# An antibody Fv against a Shewanella META domain protein

The starting design was an antibody Fv modelled against a helix and neighbouring loops of a META domain-containing protein from Shewanella. All structures and outcomes here were computed, and none was tested by experiment.

Target sequence: MIKHFLGAAAVIFSLSACQSHTAIDNSTSLIGSWHIESVLSEPTIDYSPAKLIFSENGQLNGNTSCNPFMGSYTFENNVLTLTPAGTTRKACIEALMTQEQKVMLAMPLVISASIAQGKLRLVDQNKKTIMVLSKLT

Starting design: VH: QVQLVQSGAEVKKPGASVKVSCKASGYDLTYDYIHWVRQAPGQGLEWMGRIFAANGITKYAPRLQDRVTMTRDTSTSTVYMELSSLRSEDTAVYYCARGGLSDGIYLDVWGQGTTVTVSS VL: DVVMTQSPLSLPVTLGQPASISCKSSQSLEYNDEYTFLNWFQQRPGQSPRRLIYKLSNRDSGVPDRFSGSGSGTDFTLKISRVEAEDVGVYYCMQNIQAPLTFGQGTRLEIK

Predicted complex (target, then binder):
């Protein structure tokens, strides 16, 4: 009988293994550079340089598709807020210009994040996927 | 099933304005672009501009930017094109067409056209 | 602005014979040596424009395989291998590499 209660340790070990597929538990999981794979339910253009870079100091940088940008982010009480601030104003091909407007629109819609299967998923207040990103090495 | 339906024909005098509507059905317009293209009688196609429905941000053809205004009402899935200070050379059929990032939804669906006649 | 120049502007063709339409741009429509932002539209009498070909050579769904697009840089061609009665109309090339989007003058295809 006492040996059968020690079998509960295997159940606890199984729960630890499942944690590798759960939502982020703090902003540390965000740190780094992320390529934008989709925005507002559309795949990004194959050659797009669109990316977000999360720094430890709350700095958010990247490229909206044509122009580099600077801004900030906060992650408090599981709420993620992205605040783009300044961009350059160069011109690119029409496809990148139209995608850039979607990326710029998308960032302030984000309210939370999850990571699953190596992808970062950013969602709005209705849990609709706003962006999907992959880690850059 | 995806359709763009435009408002009916208009007859205007020089100096007036015209506002053409384009109503989308069968898809969600919100995060997509609508382009406007016009065609004078017996002439080719002229791109007038585009509007992003979600926030109303526009890009206009430089030749028309002082006279064209594009707006939207996402609650009715409708985009509008207004051309002011009309001249006889603005007599044309005006088309709306959808445009997204995907090639499958870029200028693939066009409205039926709206004839605008400007005459003295 | 990118200027698009088509030739010929009028193209009478015998049924079943090939047709070829030339389009030239005032600047390259190539991006990253991989993508060419050149499109072809057909406008049948009394109808709205219909996209036939996008990104140089890709046919839209439902476009017959007798239509083909080719070219590079600034020189482009639409070919119809065997013209049918339903092909009557005006054909436009269009560039979408940059705003403003611009069209060629159109080529009116007629059956002789």
């Amino acid at each position: 009988m006492i040996k059968h209660f020690l079998g509960a340790a295997a159940v606890i070990f199984s729960l630890s293994a499942c944690q590798s597929h759960t939502a982020i538990d703090n902003s540390t999981s965000l740190i780094g550079s992320w390529h934008i794979e989709s925005v507002l339910s559309e795949p990004t253009i194959d050659y797009s340089p669109a990316k977000l870079i999360f720094s430890e100091n709350g700095q958010l940088n990247g490229n909206t598709s044509c122009n580099p940008f600077m801004g900030s982010y906060t992650f408090e009480n599981n709420v993620l807020t992205l605040t783009p601030a300044g961009t350059t104003r160069k011109a690119c091909i029409e496809a990148l210009m139209t995608q850039e407007q979607k990326v710029m629109l998308a960032m302030p819609l984000v309210i939370s994040a999850s990571i699953a299967q190596g992808k970062l998923r950013l969602v709005d207040q209705n849990k609709k996927t706003i962006m999907v990103l992959s880690k850059l090495t | 099933q995806v359709q763009l339906v435009q408002s009916g024909a208009e007859v205007k005098k020089p100096g007036a304005s015209v506002k053409v509507s384009c109503k989308a059905s069968g898809y969600d317009l919100t995060y997509d672009y609508i382009h406007w293209v016009r065609q004078a009688p017996g002439q080719g196609l002229e791109w007038m501009g585009r509007i992003f429905a979600a926030n109303g941000i526009t890009k206009y053809a430089p030749r028309l930017q002082d006279r064209v205004t594009m707006t939207r009402d996402t609650s009715t899935s409708t985009v509008y094109m207004e051309l002011s200070s009309l001249r006889s050379e603005d007599t044309a059929v005006y088309y709306c067409a959808r445009g997204g990032l995907s090639d499958g939804i870029y200028l693939d669906v066009w409205g039926q056209g709206t004839t605008v006649t400007v005459s003295s | 602005d990118v200027v698009m120049t088509q030739s010929p502007l009028s193209l009478p063709v015998t049924l079943g014979q090939p047709a070829s339409i030339s389009c030239k741009s005032s600047q390259s429509l190539e991006y990253n040596d991989e993508y060419t932002f050149l499109n072809w539209f057909q406008q049948r009498p009394g109808q709205s424009p219909r996209r036939l070909i996008y990104k140089l050579s890709n046919r839209d769904s439902g476009v017959p395989d007798r239509f083909s697009g080719s070219g590079s840089g600034t020189d482009f061609t639409l070919k119809i291998s065997r013209v049918e009665a339903e092909d009557v109309g005006v054909y436009y090339c269009m560039q979408n590499i940059q705003a403003p989007l611009t069209f060629g003058q159109g080529t009116r295809l007629e059956i002789k």

Numbering is sequential along each chain. Heavy Tyr31, Tyr33, Phe52 and Leu101 lay along the target helix between Thr98 and Leu105, and heavy Arg50 formed a salt bridge with target Glu94. The light chain covered target Tyr47 and Ile93. Each variant was compared with the parent sequence, meaning the best design up to that point.

## The heavy loops along the helix

Heavy Phe52→Leu improved predicted binding and was carried forward. In CDR-H2, the phenylalanine had rested against target Gln101, Lys102 and Leu105, whereas leucine kept only Gln101. Heavy Asp32 gained a salt bridge with target Lys102, so removing the ring may have freed that lysine to pair.

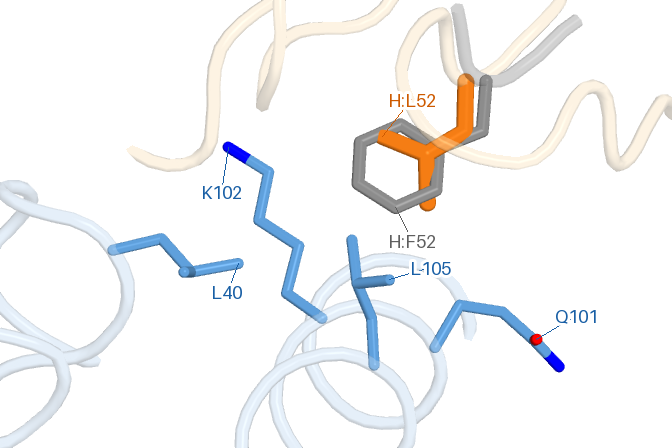
Heavy Phe52→Leu, with the old side chain gray, the new one orange, and target Leu40, Gln101, Lys102 and Leu105 blue. Only one of the repeated predictions is pictured each time, with dashes for its possible hydrogen bonds; the text counts only contacts that most of the models share.

With heavy Asp103→Gly and Ile105→Lys in CDR-H3, the modelled interaction got stronger, and both joined the parent sequence. Position 103 had no lasting target contact before or after, and position 105 still only grazed target Glu42. Light-chain packing grew while some CDR-H2 packing disappeared. A more positive loop may have suited the nearby glutamate, but neither substitution was tested alone.

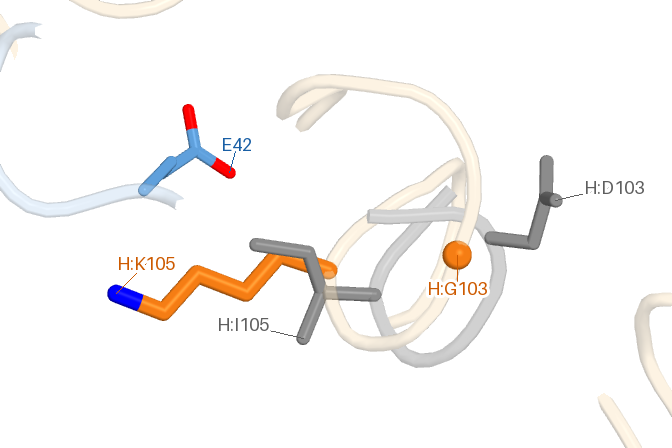
Heavy Asp103→Gly and Ile105→Lys, shown with target Glu42.

Heavy Leu52→Thr greatly reduced predicted binding. Leucine had packed against target Gln101, while the shorter, polar threonine scarcely reached Gln101 or Leu105, probably leaving the helix poorly covered.

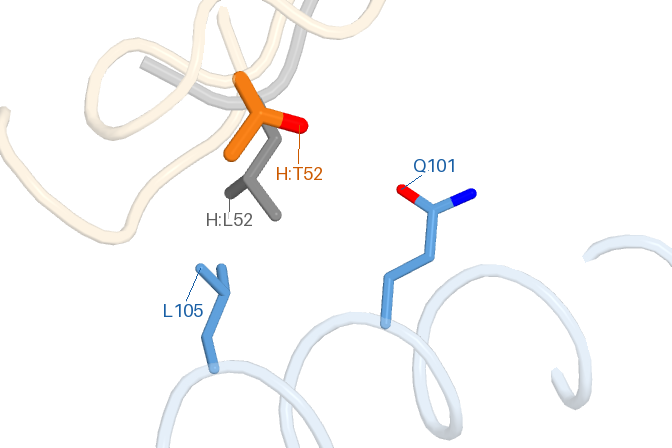
Heavy Leu52→Thr beside target Gln101 and Leu105.

## Around target Glu94 and Glu42

Light Ala99→Arg, in CDR-L3, was predicted to destabilize the complex severely. Alanine had only brushed target Glu94, whereas arginine lay against it and formed a salt bridge. The added contacts did not explain the loss, though the site may have been too cramped for a long side chain.

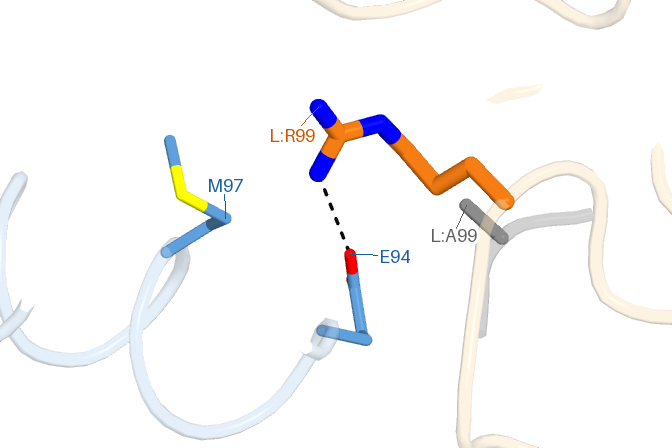
Light Ala99→Arg with target Glu94 and Met97.

Heavy Gly100→Asp weakened the modelled interaction. Where the CDR-H3 glycine had hardly met target Glu42, aspartate pressed a like charge against it, and heavy Leu101 lost its backbone hydrogen bond to that residue. These costs apparently outweighed a new salt bridge with target Lys102.

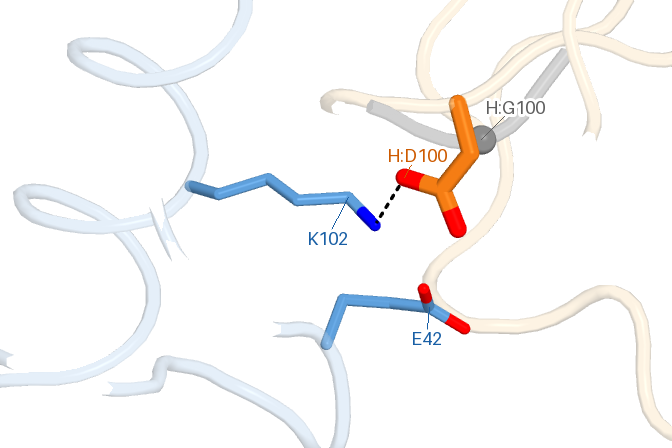
Heavy Gly100→Asp with target Glu42 and Lys102.

Heavy Arg50→Tyr with heavy Leu101→Tyr left predicted binding about unchanged, and neither was kept. Tyr50 hydrogen-bonded to target Glu94, while heavy Lys59 took over the salt bridge. Tyr101 spread further, reaching target Pro43, Thr44, Ala95 and Thr98, but heavy Asp32 lost its pairing with target Lys102. Gains and losses may have cancelled.

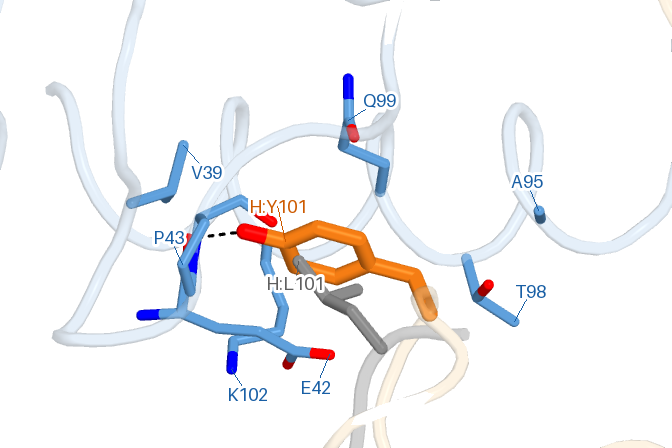
Heavy Leu101→Tyr among target Glu42, Pro43, Ala95, Thr98, Gln99 and Lys102.

## CDR-H1 and the helix face

The variant carrying heavy Tyr33→Phe and light Ala99→Tyr was much less likely to bind, by the model. Phe33 stayed on the helix but lacked the hydroxyl that had bonded to target Gln101 and the Thr98 backbone. Light Tyr99 hydrogen-bonded to target Glu94, while heavy Arg50 lost its salt bridge there, suggesting that the new ring had displaced it.

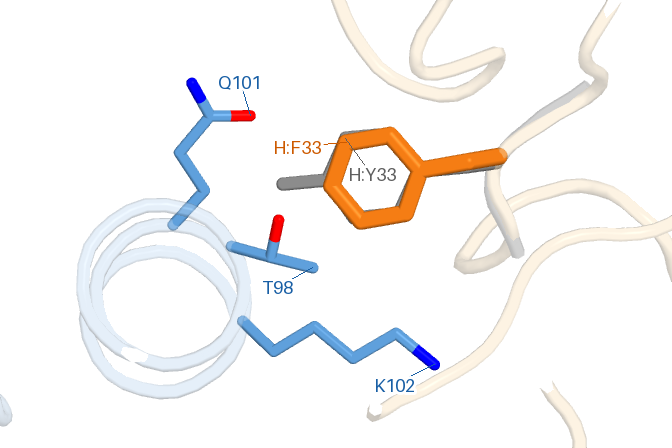
Heavy Tyr33→Phe against target Thr98, Gln101 and Lys102.

Heavy Tyr31→Asp and Lys105→Pro together sharply reduced predicted binding. Tyr31 had covered target Leu40, Leu105 and Leu109, and Lys105 had skimmed target Glu42. The variant could not be placed reliably, so its contacts were unknown. A charge on the leucine patch or a constrained CDR-H3 backbone could have been responsible.

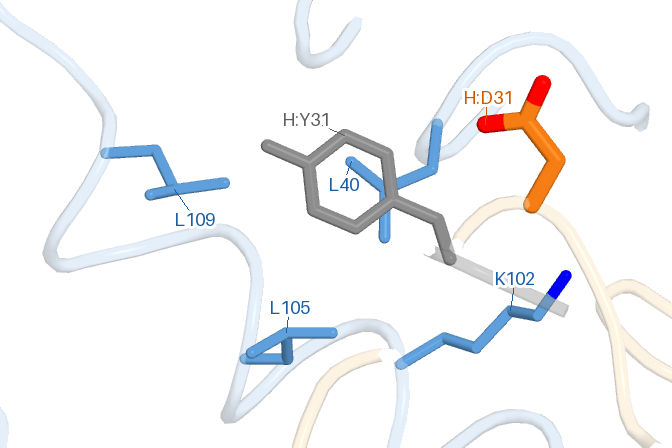
Heavy Tyr31→Asp, overlaid on the parent's pose, with target Leu40, Lys102, Leu105 and Leu109.

Heavy Tyr33→Phe with heavy Gly104→Arg was predicted to stabilize the complex, and both were carried forward. Phe33 gave up the tyrosine's hydrogen bonds and sat against target Thr98, Gln101 and Lys102, while heavy Leu101 gained contact with Thr98. Position 104 made no persistent contact as either residue, and the credit could not be divided. Since Phe33 was tolerated here, light Tyr99 became the likelier cause of the earlier loss.

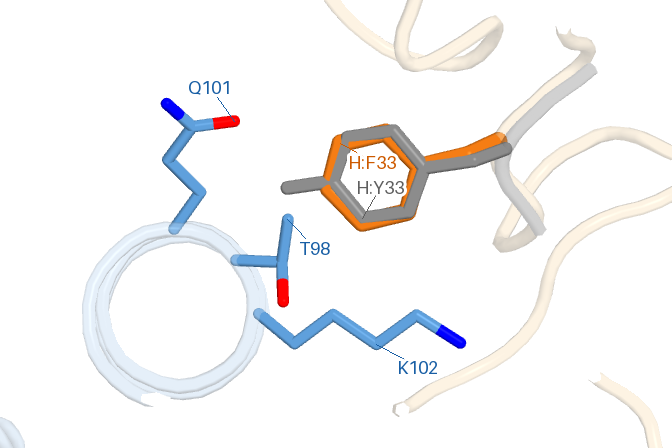
Heavy Tyr33→Phe with target Thr98, Gln101 and Lys102.

After heavy Tyr31→Ser and Arg50→Ile, the modelled interaction was far weaker. Serine kept target Leu40 and the backbone hydrogen bond to Lys102 but no longer reached Leu109. Isoleucine lost the arginine's hold on target Glu94 and Thr98. Heavy Lys59 paired with Glu94 instead, apparently without making up for the shorter side chains.

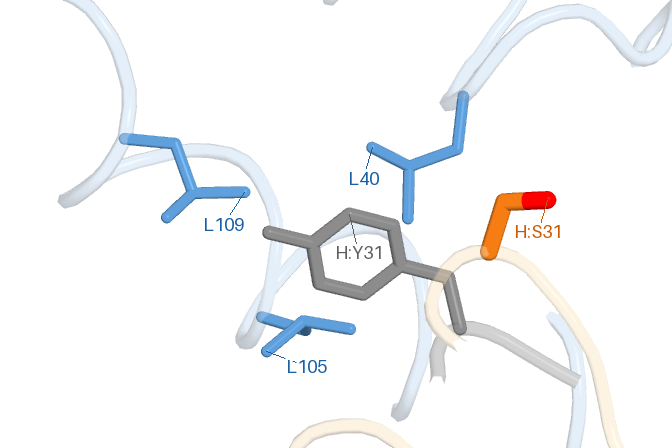
Heavy Tyr31→Ser facing target Leu40, Leu105 and Leu109.

## The Ile93 region and the adjoining helix

Light Ile97→Leu made little difference to predicted binding and was not kept. Both side chains leaned on target Ile93, and the hydrogen bond with target Glu94 persisted, as might be expected for a bond between backbones.

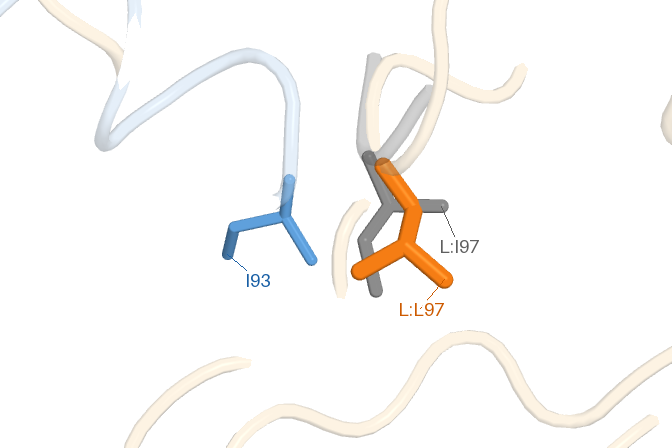
Light Ile97→Leu beside target Ile93.

Combining heavy Ile57→Thr with light Ala99→Arg greatly reduced predicted binding. Position 57 remained at the fringe of target Gln101. Arg99 again formed a salt bridge with target Glu94, but heavy Asp32 lost its own with target Lys102, and heavy Leu52 came away from the helix. The arginine, already unfavorable alone, was the likelier cause.

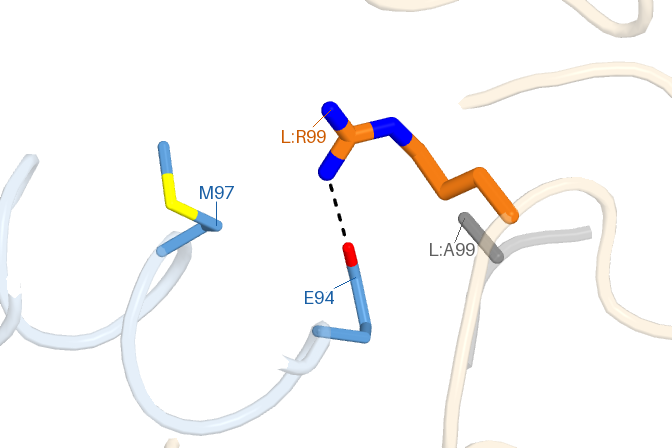
Light Ala99→Arg near target Glu94 and Met97.

Heavy Phe33→His and Leu52→Thr were predicted to destabilize the complex substantially. Histidine kept target Thr98 and Gln101 but lost Lys102. Threonine exchanged packing against target Gln101 and Leu105 for a hydrogen bond to Gln101. Polar contacts seemed a poor replacement for nonpolar cover, even with a new salt bridge from heavy Lys105 to target Glu42.

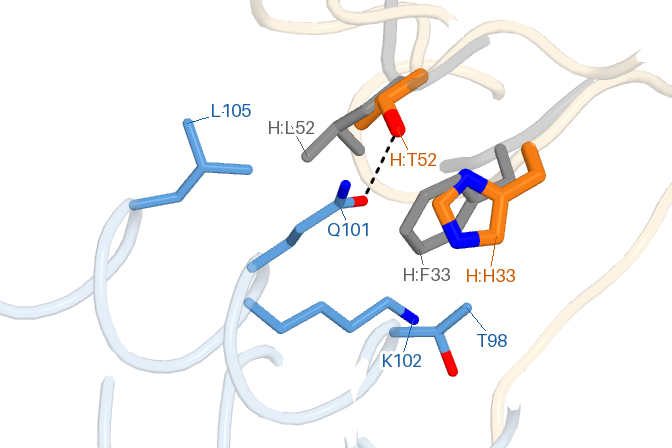
Heavy Phe33→His and Leu52→Thr with target Thr98, Gln101, Lys102 and Leu105.

With light Ile97→His, predicted binding was essentially unchanged, and the parent sequence stood. Histidine preserved both the contact with target Ile93 and the backbone bond with Glu94, suggesting that side-chain identity mattered little here.

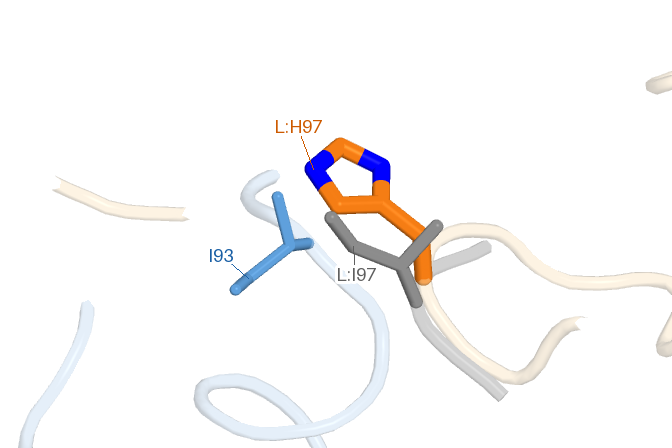
Light Ile97→His beside target Ile93.

Heavy Tyr31→Met plus Phe33→Gln made the modelled interaction much weaker. Methionine held target Leu40 but not Leu109, and glutamine hydrogen-bonded to target Thr98 while losing Gln101 and Lys102. The heavy Asp32 salt bridge also disappeared. Flexible side chains probably covered this surface less well than rings had.

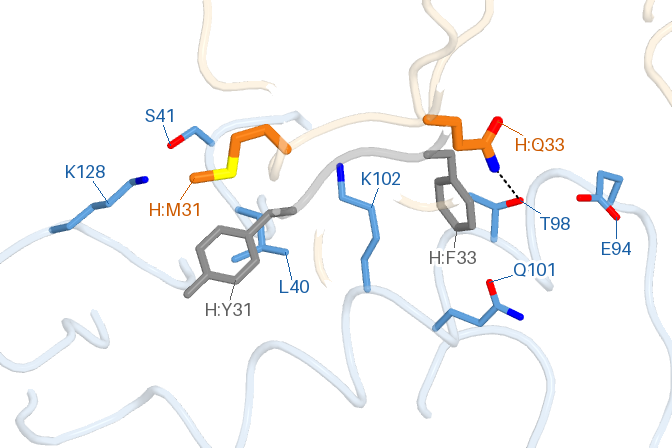
Heavy Tyr31→Met and Phe33→Gln with target residues including Leu40, Thr98, Gln101 and Lys102.

Heavy Arg50→Phe with light Tyr31→Thr gave a variant far less likely to bind, by the model. Phe50 still touched target Thr98 but could not form the Glu94 salt bridge, which passed to heavy Lys59. In CDR-L1, threonine retained target Ile93 but lost Ile45 and Leu96. Either substitution could have contributed.

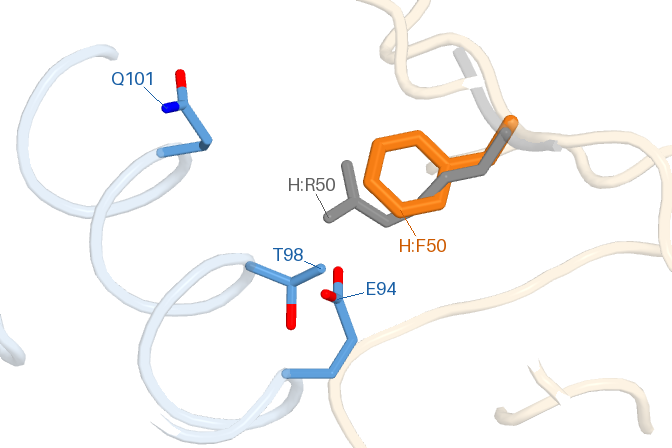
Heavy Arg50→Phe with target Glu94, Thr98 and Gln101.

## The whole interface

The best design carried heavy Tyr33→Phe, Phe52→Leu, Asp103→Gly, Gly104→Arg and Ile105→Lys. Its predicted binding was greatly improved over the start, and its interface was modelled with confidence.

Final design: VH: QVQLVQSGAEVKKPGASVKVSCKASGYDLTYDFIHWVRQAPGQGLEWMGRILAANGITKYAPRLQDRVTMTRDTSTSTVYMELSSLRSEDTAVYYCARGGLSGRKYLDVWGQGTTVTVSS VL: DVVMTQSPLSLPVTLGQPASISCKSSQSLEYNDEYTFLNWFQQRPGQSPRRLIYKLSNRDSGVPDRFSGSGSGTDFTLKISRVEAEDVGVYYCMQNIQAPLTFGQGTRLEIK

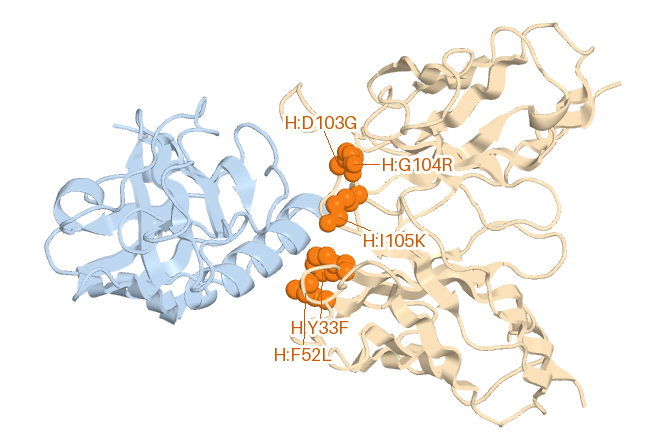
The final complex, with the target pale blue, the binder pale orange and side chains that differ from the start as orange spheres.

The predictions favored nonpolar cover along the target helix: aromatic rings at heavy 31 and 33, leucine at heavy 52, and a large side chain at heavy 101. Light Tyr31 and Phe37 covered the hydrophobic patch around target Ile93, while light 97 supplied a backbone hydrogen bond and accepted isoleucine, leucine or histidine.

Around this packing, the favored design paired heavy Arg50 with target Glu94 and heavy Asp32 with target Lys102, and placed a more positive CDR-H3 near target Glu42. Tyrosine at heavy 50 was tolerated alongside heavy Tyr101.

The predictions disfavored bulk at light 99, aspartate at heavy 100 and threonine at heavy 52. Paired substitutions also argued, less directly, against replacing either chain's Tyr31, putting histidine or glutamine at heavy 33, or making heavy 50 purely nonpolar. An added salt bridge or hydrogen bond was not by itself a sign of better predicted binding.